# Substitutions in a nanobody against a molybdenum ABC transporter ATP-binding protein

Target sequence, from Rhodospirillum rubrum (possibly a single domain): MDDEGLPRFAGVVYDQEEGIDALVGDFVEGLLARKLRVGGLLQGREPDAEGVTRTVVRVIGKARRIVISQNLGRHSTACSIDSAAIAEAAVALRQALEERPALIVGNRFGHLELEGAGMSEEMLDILASGTPFLIPVARRFEEGWRRFTGDMGDLLDPRPAALTAWFEALAPVTA

Starting nanobody: EVQLVESGGGVVQPGGSLRLSCVASRIDISSHLMAWYRQTPGNQRDWLATIGSSGATLYADSVKGRFTVSRDNAKNTVYLQMNSLRPEDTALYYCRDLKNNYWGQGTLVTVSS

Folding the sequences together gives this model.
């Protein structure tokens, strides 16, 4: 990790779930179109065959989808979290780090990570590595993200220009 | 009763070293994120370092290169090795279990000229 004293990670702090996955997905697609290597996880929500909403993460650059939670039924706000799927996603994050991409994207910083569970260990490794890292953080988890990172890194508005400006400012790594 | 007990604080000259320990009792911290903080009178607690269960670490810029956090899960203990101490490092040092949000009682470090 480069110890120039500049953090190379950011949380994208959002208030509304609608649109955050498209924002991050479009940003990643823009980087891929520029031939930059991007790894990590993109989150989305989709109905199953019965119309019950489920949360899926896609491993960037791989033909792999992991269902990590789903609602417990029609007309329910309760969800089940698949612990084995979370572990599978964590392995994918670690593999992404080993590939040394230009950017790693985390799917979410949430309740599990705040408690030191979920993918928190993999995220710590990425933060310490100096590999650029970007992750959506719901407003309600912003304080926890600040604790997790020791109030380091950037907090970005959920806007394309903010993400682009952050990434372009990180460093002229090429040579 | 669940407790985190810090020890190893004391008085040291500038440029000196100290090793702090944080021993947990009545809770197994081997799978928990653990952190060190410090506090001077009249100020909020400042984060210093975090360590994961597998040894991943993250440091505040103010201590990077001088302080090293480590753990011994067999002893249910987290350490903070502090080198090249400065008068500005004088503070009450706390460990924290980030999973359960438990704090220790603190151990005092004084770096006196």
């Amino acid at each position: 990790m480069d110890d120039e004293g500049l953090p190379r990670f950011a949380g994208v702090v959002y208030d509304q779930e609608e649109g955050i996955d498209a924002l991050v997905g479009d940003f990643v697609e823009g980087l891929l179109a520029r031939k930059l290597r991007v790894g990590g996880l993109l989150q989305g929500r989709e109905p199953d065959a019965e119309g019950v909403t489920r949360t899926v993460v896609r491993v960037i650059g791989k033909a792999r989808r992991i269902v990590i939670s789903q609602n417990l039924g029609r007309h329910s706000t309760a969800c089940s979290i698949d612990s084995a799927a979370i572990a599978e996603a964590a392995v994918a994050l670690r593999q992404a780090l080993e590939e040394r991409p230009a950017l790693i994207v985390g799917n979410r910083f949430g309740h599990l990570e705040l408690e030191g569970a979920g993918m928190s260990e993999e995220m710590l490794d990425i933060l310490a590595s100096g590999t650029p890292f970007l992750i959506p953080v719901a407003r309600r988890f912003e304080e926890g993200w600040r604790r997790f990172t020791g109030d380091m890194g950037d907090l970005l508005d959920p806007r394309p220009a903010a993400l682009t400006a952050w990434f372009e400012a990180l460093a002229p790594v090429t040579a | 009763e669940v407790q985190l007990v810090e020890s190893g604080g004391g008085v040291v000259q500038p440029g000196g070293s100290l090793r702090l320990s944080c021993v947990a009792s009545r809770i197994d911290i081997s799978s928990h994120l653990m952190a060190w903080y410090r506090q001077t009178p009249g100020n909020q607690r400042d984060w210093l370092a975090t360590i994961g269960s597998s040894g991943a670490t993250l440091y505040a810029d103010s201590v990077k290169g001088r302080f090293t956090v480590s753990r011994d899960n067999a002893k249910n203990t987290v350490y903070l090795q502090m080198n090249s101490l400065r008068p500005e490092d004088t503070a009450l040092y706390y460990c924290r279990d980030l999973k359960n949000n438990y704090w220790g009682q603190g151990t005092l470090v004084t770096v006196s000229s």

The site is mostly helical. It includes the target's acidic Glu115, Glu121 and Asp125, its hydrophobic Leu124, Leu127 and Phe148, and its basic Arg147, with Gly116, Gly150 and Met152 in loops. The starting nanobody, our first lead, meets it with all three CDR loops and the framework residues Trp47 and Asp61.

Numbering runs sequentially along each chain, without an antibody scheme, and every substitution is in the nanobody. All structures and outcomes here are predictions, and none has been checked by experiment.

## Round 1

Q: Ser53 in CDR2 hydrogen-bonds through its backbone to the target's Glu121. What does S53P do?

A: It scores far above the start and becomes the current lead. Pro53 loses the hydrogen bond but packs against the target's Gly116 and Glu121, and the nanobody's Ser54 now packs against Glu121 too. The ring probably fits well over glycine, which has no side chain, and may stiffen the loop.

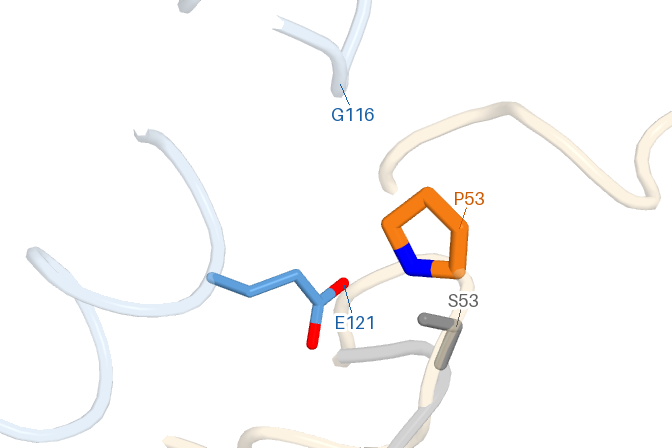
S53P beside the target's Gly116 and Glu121, with the old side chain gray, the new one orange and target residues blue. Here and below, any dashes link polar atoms that lie close in one sampled model; the text counts only contacts that most of the models share.

## Round 2

Q: Ala56 in CDR2 rests against the target's Glu121 and Leu124, with a backbone hydrogen bond to Glu121. How does A56S fare?

A: The ranking is about the same, so the current lead stays. Ser56 keeps those contacts and adds hydrogen bonds to the target's Glu121 and Asp125. These may only repay the cost of taking polar groups out of water.

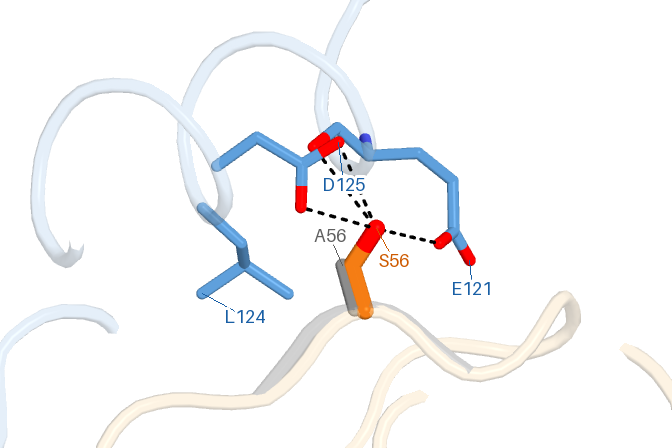
A56S with the target's Glu121, Leu124 and Asp125.

## Round 3

Q: In CDR2, Leu58 lies against the target's Leu124, Leu127, Ala128 and Thr149, while Tyr59 grazes its Met152. What follows from L58I with Y59Q?

A: The pair ranks far worse and is dropped. Ile58 trades the target's Thr149 for Phe9, and Gln59 makes no lasting contact. Elsewhere, the nanobody's Thr50 leaves the target's Leu124, while its Asp61 and Leu98 gain contacts. The nanobody may sit differently, but either substitution could be responsible.

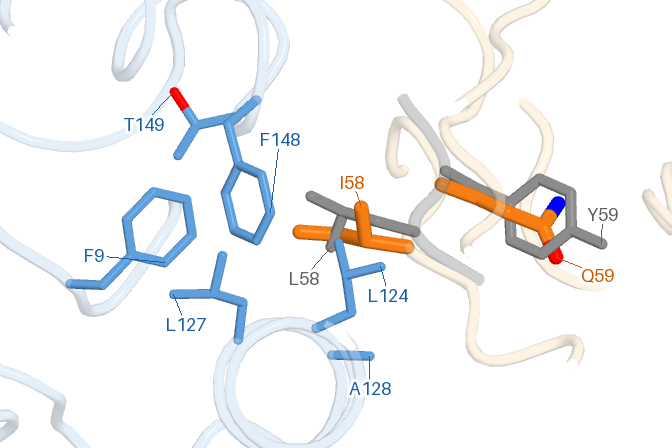
L58I and Y59Q with the target's Phe9, Leu124, Leu127, Ala128, Phe148 and Thr149.

## Round 4

Q: Asn101 in CDR3 only brushes the target's Arg147. What is the effect of N101A?

A: The calculation strongly disfavors it, and the current lead stands. Ala101 has no stable target contact, and the nanobody's Thr50 loses its packing on the target's Leu124. These small changes hardly explain so large a drop, though a polar group may be useful near the arginine.

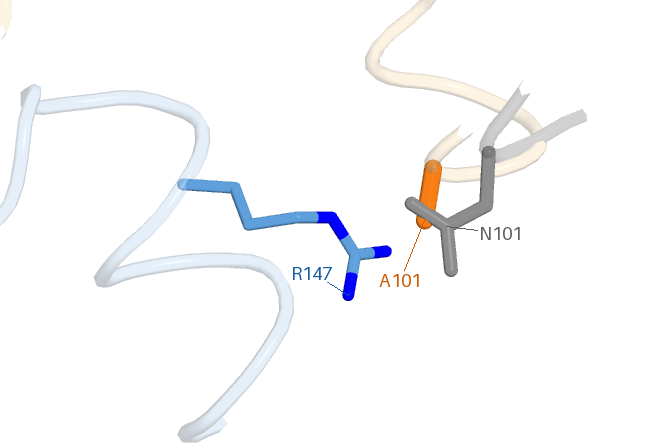
N101A near the target's Arg147.

## Round 5

Q: Ala56 still lies against the target's Glu121 and Leu124, and Asn101 at the edge of its Arg147. What happens with A56S and N101D together?

A: The combination is computed to be favorable, and both enter the current lead. Ser56 repeats its hydrogen bonds from round 2, and Asp101 forms a salt bridge with the target's Arg147. Since A56S alone was neutral, the new charge pair is the likely source of the gain.

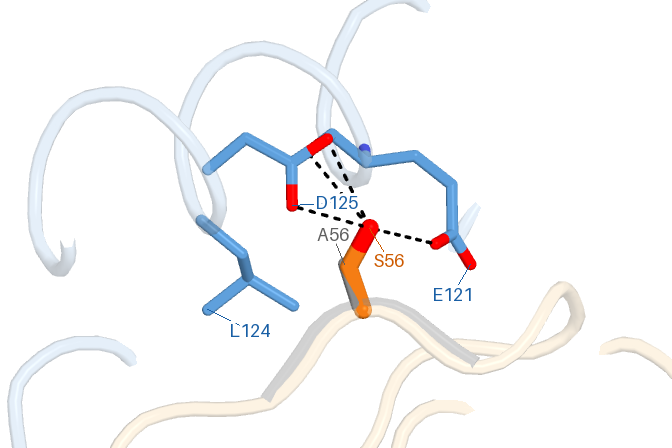
A56S with the target's Glu121, Leu124 and Asp125.

## Round 6

Q: Ser56 hydrogen-bonds to the target's Glu121 and Asp125, and Leu98 in CDR3 now leans on its Arg147. How do S56N and L98S perform?

A: They score far below the current lead and are discarded. The complex cannot be modelled reliably, so the new contacts are unknown. Asparagine might crowd position 56, or serine might offer too little packing surface at 98.

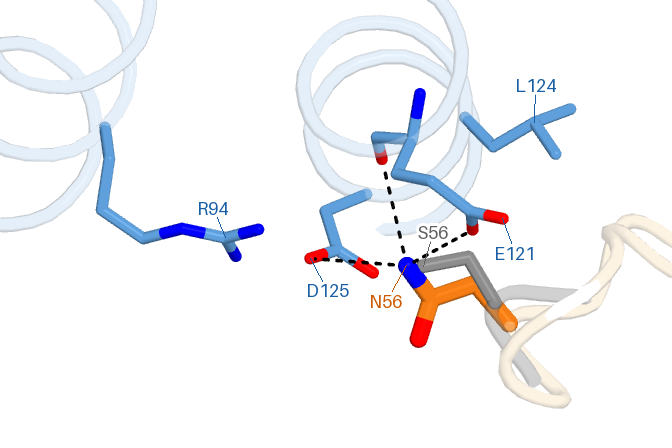
S56N with the target's Arg94, Glu121, Leu124 and Asp125.

## Round 7

Q: Thr50 in CDR2 lightly touches the target's Leu124, Arg147 and Phe148, and Leu98 packs against its Arg147. What about T50I with L98P?

A: This variant ranks far worse and is not kept. Its placement on the target is uncertain. Isoleucine replaces a hydroxyl with extra bulk, and proline could bend CDR3, but their effects cannot be separated.

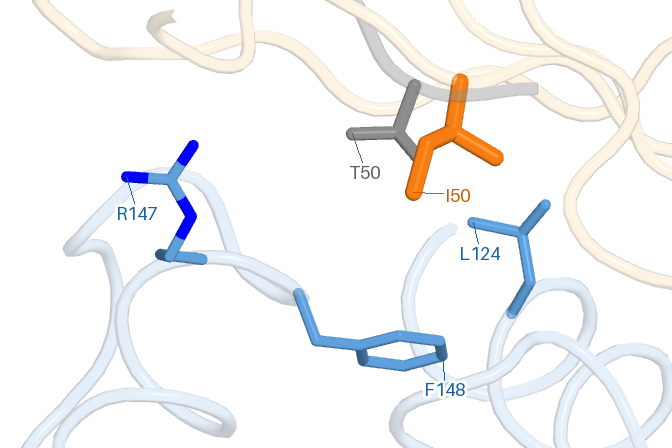
T50I with the target's Leu124, Arg147 and Phe148.

## Round 8

Q: Leu98 sits against the target's Arg147. What does L98N do by itself?

A: It is computed to be unfavorable, so leucine stays. Asn98 leaves the arginine and only skims the target's Leu114. Leucine probably suits the hydrocarbon stem of Arg147 better than a polar side chain does, and its loss may have contributed in rounds 6 and 7.

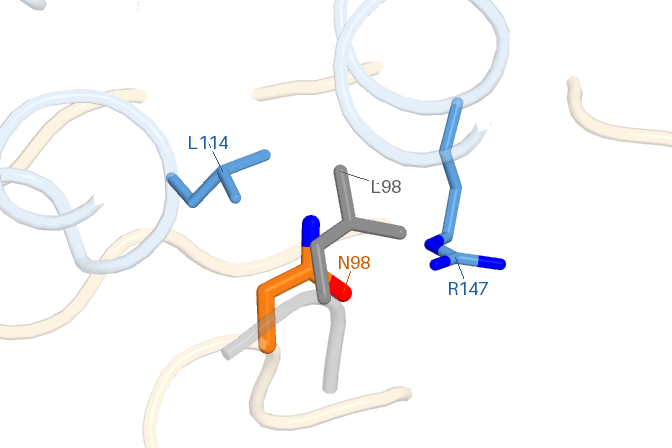
L98N with the target's Leu114 and Arg147.

## Round 9

Q: Ser56 packs against the target's Glu121 and Leu124 and hydrogen-bonds to its Glu121 and Asp125. How does S56K compare?

A: Lysine scores far below serine and is set aside. It forms a salt bridge with the target's Asp125, but loses the hydrogen bonds to Glu121 and approaches the target's positive Arg94. The nanobody's Leu58 also comes away from the target's Thr149 and Met152. Bulk and repulsion appear to outweigh the salt bridge, along with small gains at nanobody positions 53 and 54.

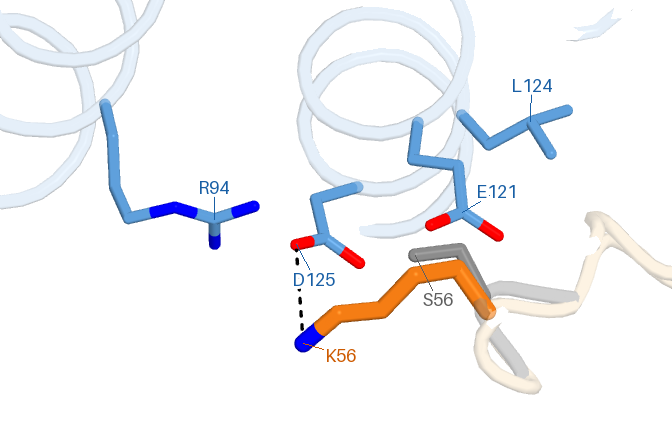
S56K with the target's Arg94, Glu121, Leu124 and Asp125.

## Round 10

Q: Pro53 covers the target's Gly116, while Thr57 in CDR2 makes only glancing contact with its Leu124 and Ala128. What comes of P53S with T57A?

A: The pair is heavily disfavored by the calculation, and the current lead is unchanged. No dependable binding position emerges. Losing the proline that helped in round 1 is a plausible cause, although this round does not isolate it.

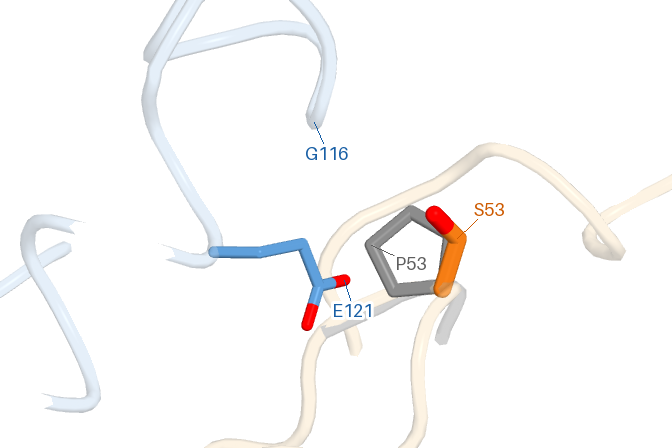
P53S, with the variant overlaid on the earlier design's pose, beside the target's Gly116 and Glu121.

## Round 11

Q: Ser54 in CDR2 packs against the target's Glu121 and hydrogen-bonds to it through the backbone, while Thr57 grazes its Leu124 and Ala128. How do S54K and T57A fare?

A: Together they rank better and are carried into the current lead. Both positions keep their contacts. Elsewhere, the nanobody's Thr50 gains a hydrogen bond to the backbone of the target's Phe148 and Trp47 packs against the target's Thr149, while Leu58 leaves the target's Leu124.

Lysine may suit the acidic surroundings, but no salt bridge appears, and neither substitution can be credited alone. Since Ala57 is tolerated here, P53S looks the likelier cause of the drop in round 10.

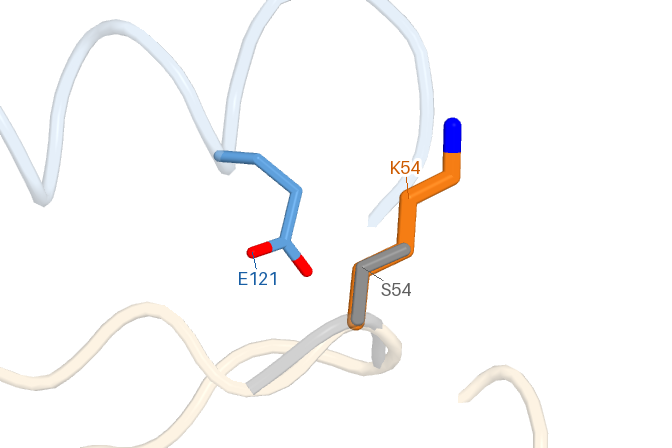
S54K beside the target's Glu121.

## Round 12

Q: Thr50 now hydrogen-bonds to the backbone of the target's Phe148, and Gly55 in CDR2 just reaches its Glu121. What results from T50K with G55S?

A: The result is computed to be very unfavorable, and neither is retained. The model cannot place this nanobody with confidence. Lysine may be too long and too positive near the target's Arg147, or the CDR2 turn may need glycine's flexibility.

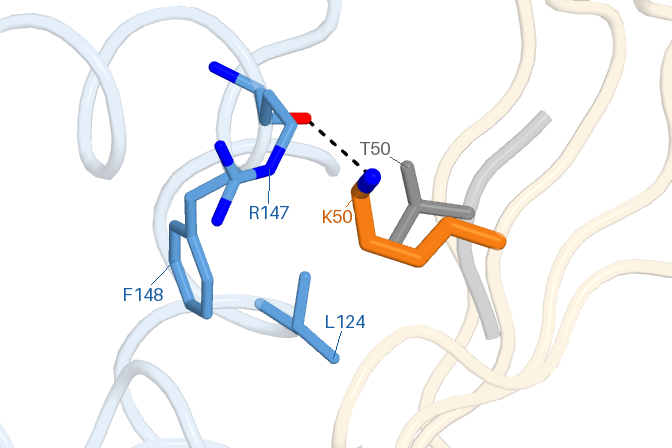
T50K with the target's Leu124, Arg147 and Phe148.

## Round 13

Q: Leu33 in CDR1 packs against the target's Leu114, Gly116 and Phe148. Arg96 in CDR3 lies against the target's Arg147 despite their like charges. What do L33A and R96S do?

A: They score below the current lead, which stays. Ala33 barely reaches the target's Glu115 and Gly116, and Ser96 makes no consistent contact. Any relief from repulsion seems smaller than the packing lost, though the cost cannot be assigned to one position.

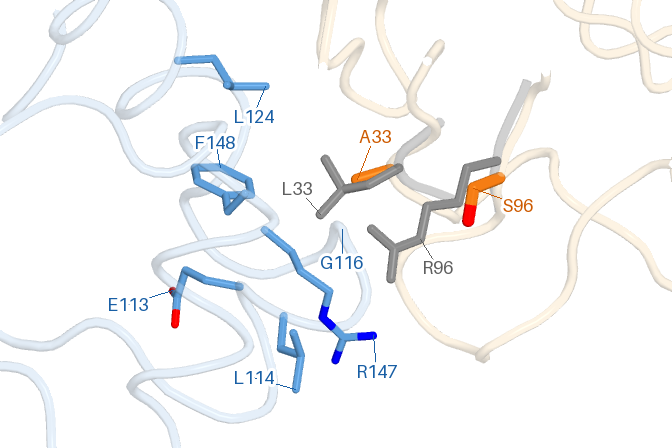
L33A and R96S with the target's Glu113, Leu114, Gly116, Leu124, Arg147 and Phe148.

## Round 14

Q: Leu33 occupies the patch formed by the target's Leu114, Gly116 and Phe148, and Tyr59 brushes its Met152. How does L33R with Y59F compare?

A: It ranks far worse and goes no further. No trustworthy pose is found. A long, charged arginine probably suits this nonpolar patch poorly, but removing the hydroxyl of Tyr59 could also matter.

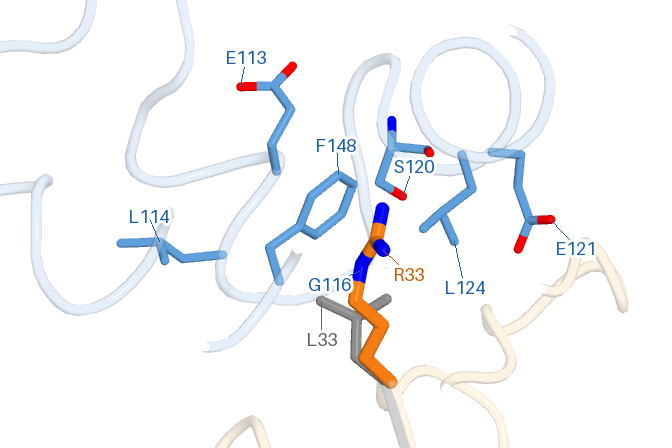
L33R, with the variant overlaid on the earlier design's pose, among the target's Glu113, Leu114, Gly116, Ser120, Glu121, Leu124 and Phe148.

## Round 15

Q: Ser56 still contacts the target's Glu121, Leu124 and Asp125. What is the effect of S56G?

A: Glycine is strongly disfavored by the calculation, so serine remains. Only the backbone hydrogen bond to the target's Glu121 survives. Alanine also lacks a hydroxyl yet matched serine in round 2, so lost packing or a looser loop is the likelier explanation.

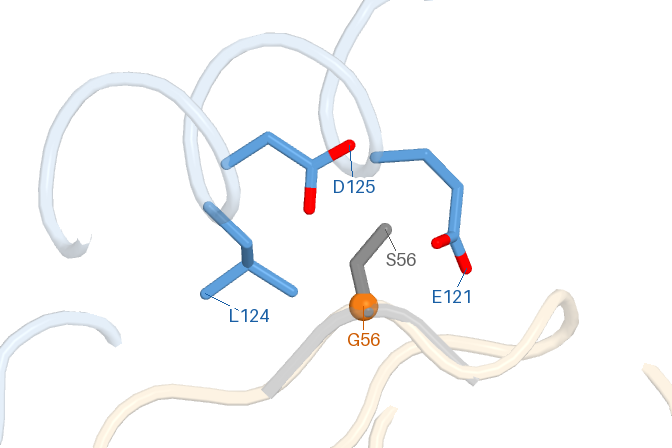
S56G with the target's Glu121, Leu124 and Asp125.

## Round 16

Q: Leu33 meets the target's Leu114, Gly116 and Phe148, and Lys99 in CDR3 rests against its Glu115. What happens with L33I and K99R?

A: The variant scores about level with the current lead and does not replace it. Ile33 keeps the target's Gly116 and Phe148 but loses Leu114, and Arg99 still lies against its Glu115. Both substitutions preserve side-chain character, which probably explains the lack of change.

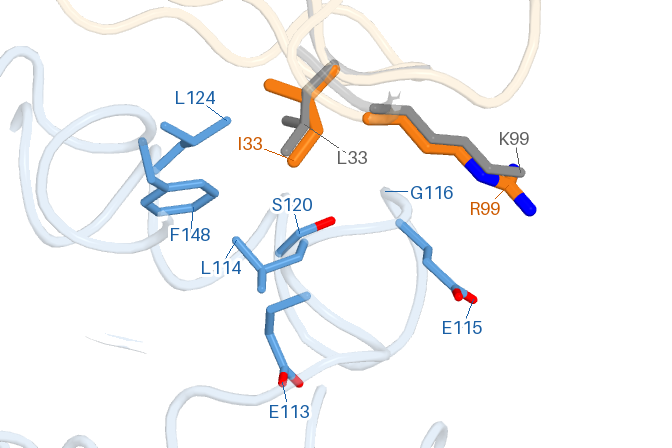
L33I and K99R with the target's Glu113, Leu114, Glu115, Gly116, Ser120, Leu124 and Phe148.

## The final design

The best design comes from round 11 and carries S53P, S54K, A56S, T57A and N101D. It ranks far better than the start, and its interface is predicted with confidence.

Final sequence: EVQLVESGGGVVQPGGSLRLSCVASRIDISSHLMAWYRQTPGNQRDWLATIGPKGSALYADSVKGRFTVSRDNAKNTVYLQMNSLRPEDTALYYCRDLKNDYWGQGTLVTVSS

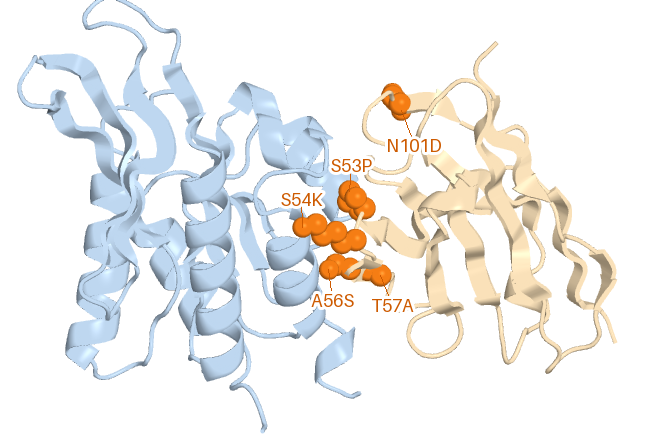
The final complex, with the target pale blue, the nanobody pale orange and the side chains that differ from the start as orange spheres.

## What this target wants from a binder

Along the target's Gly116 to Asp125, the predictions favor a closely fitting CDR2. Proline at nanobody position 53 covers Gly116, and a small side chain at 56, serine or alanine, sits against Glu121 and Leu124. Lys54 and Ala57 are favored as a pair.

At the target's Arg147, they favor aspartate at nanobody position 101 and leucine at 98. Arg96 packs there too, and a long basic residue at 99 meets the target's Glu115.

The best model also places the nanobody's hydrophobic Leu33 on the target's Leu114, Gly116 and Phe148, and its Trp47 and Leu58 around the target's Thr149 and Met152. Its small, polar Thr50 hydrogen-bonds to the backbone of the target's Phe148.

The calculations argue against glycine or lysine at 56, alanine at 101 and asparagine at 98. Alanine or arginine at 33, larger residues at 50 and changes at 58 or 59 also call for caution, though they were tried only in pairs. An added hydrogen bond or salt bridge is no guarantee of a predicted gain, so check the packing and charges around it.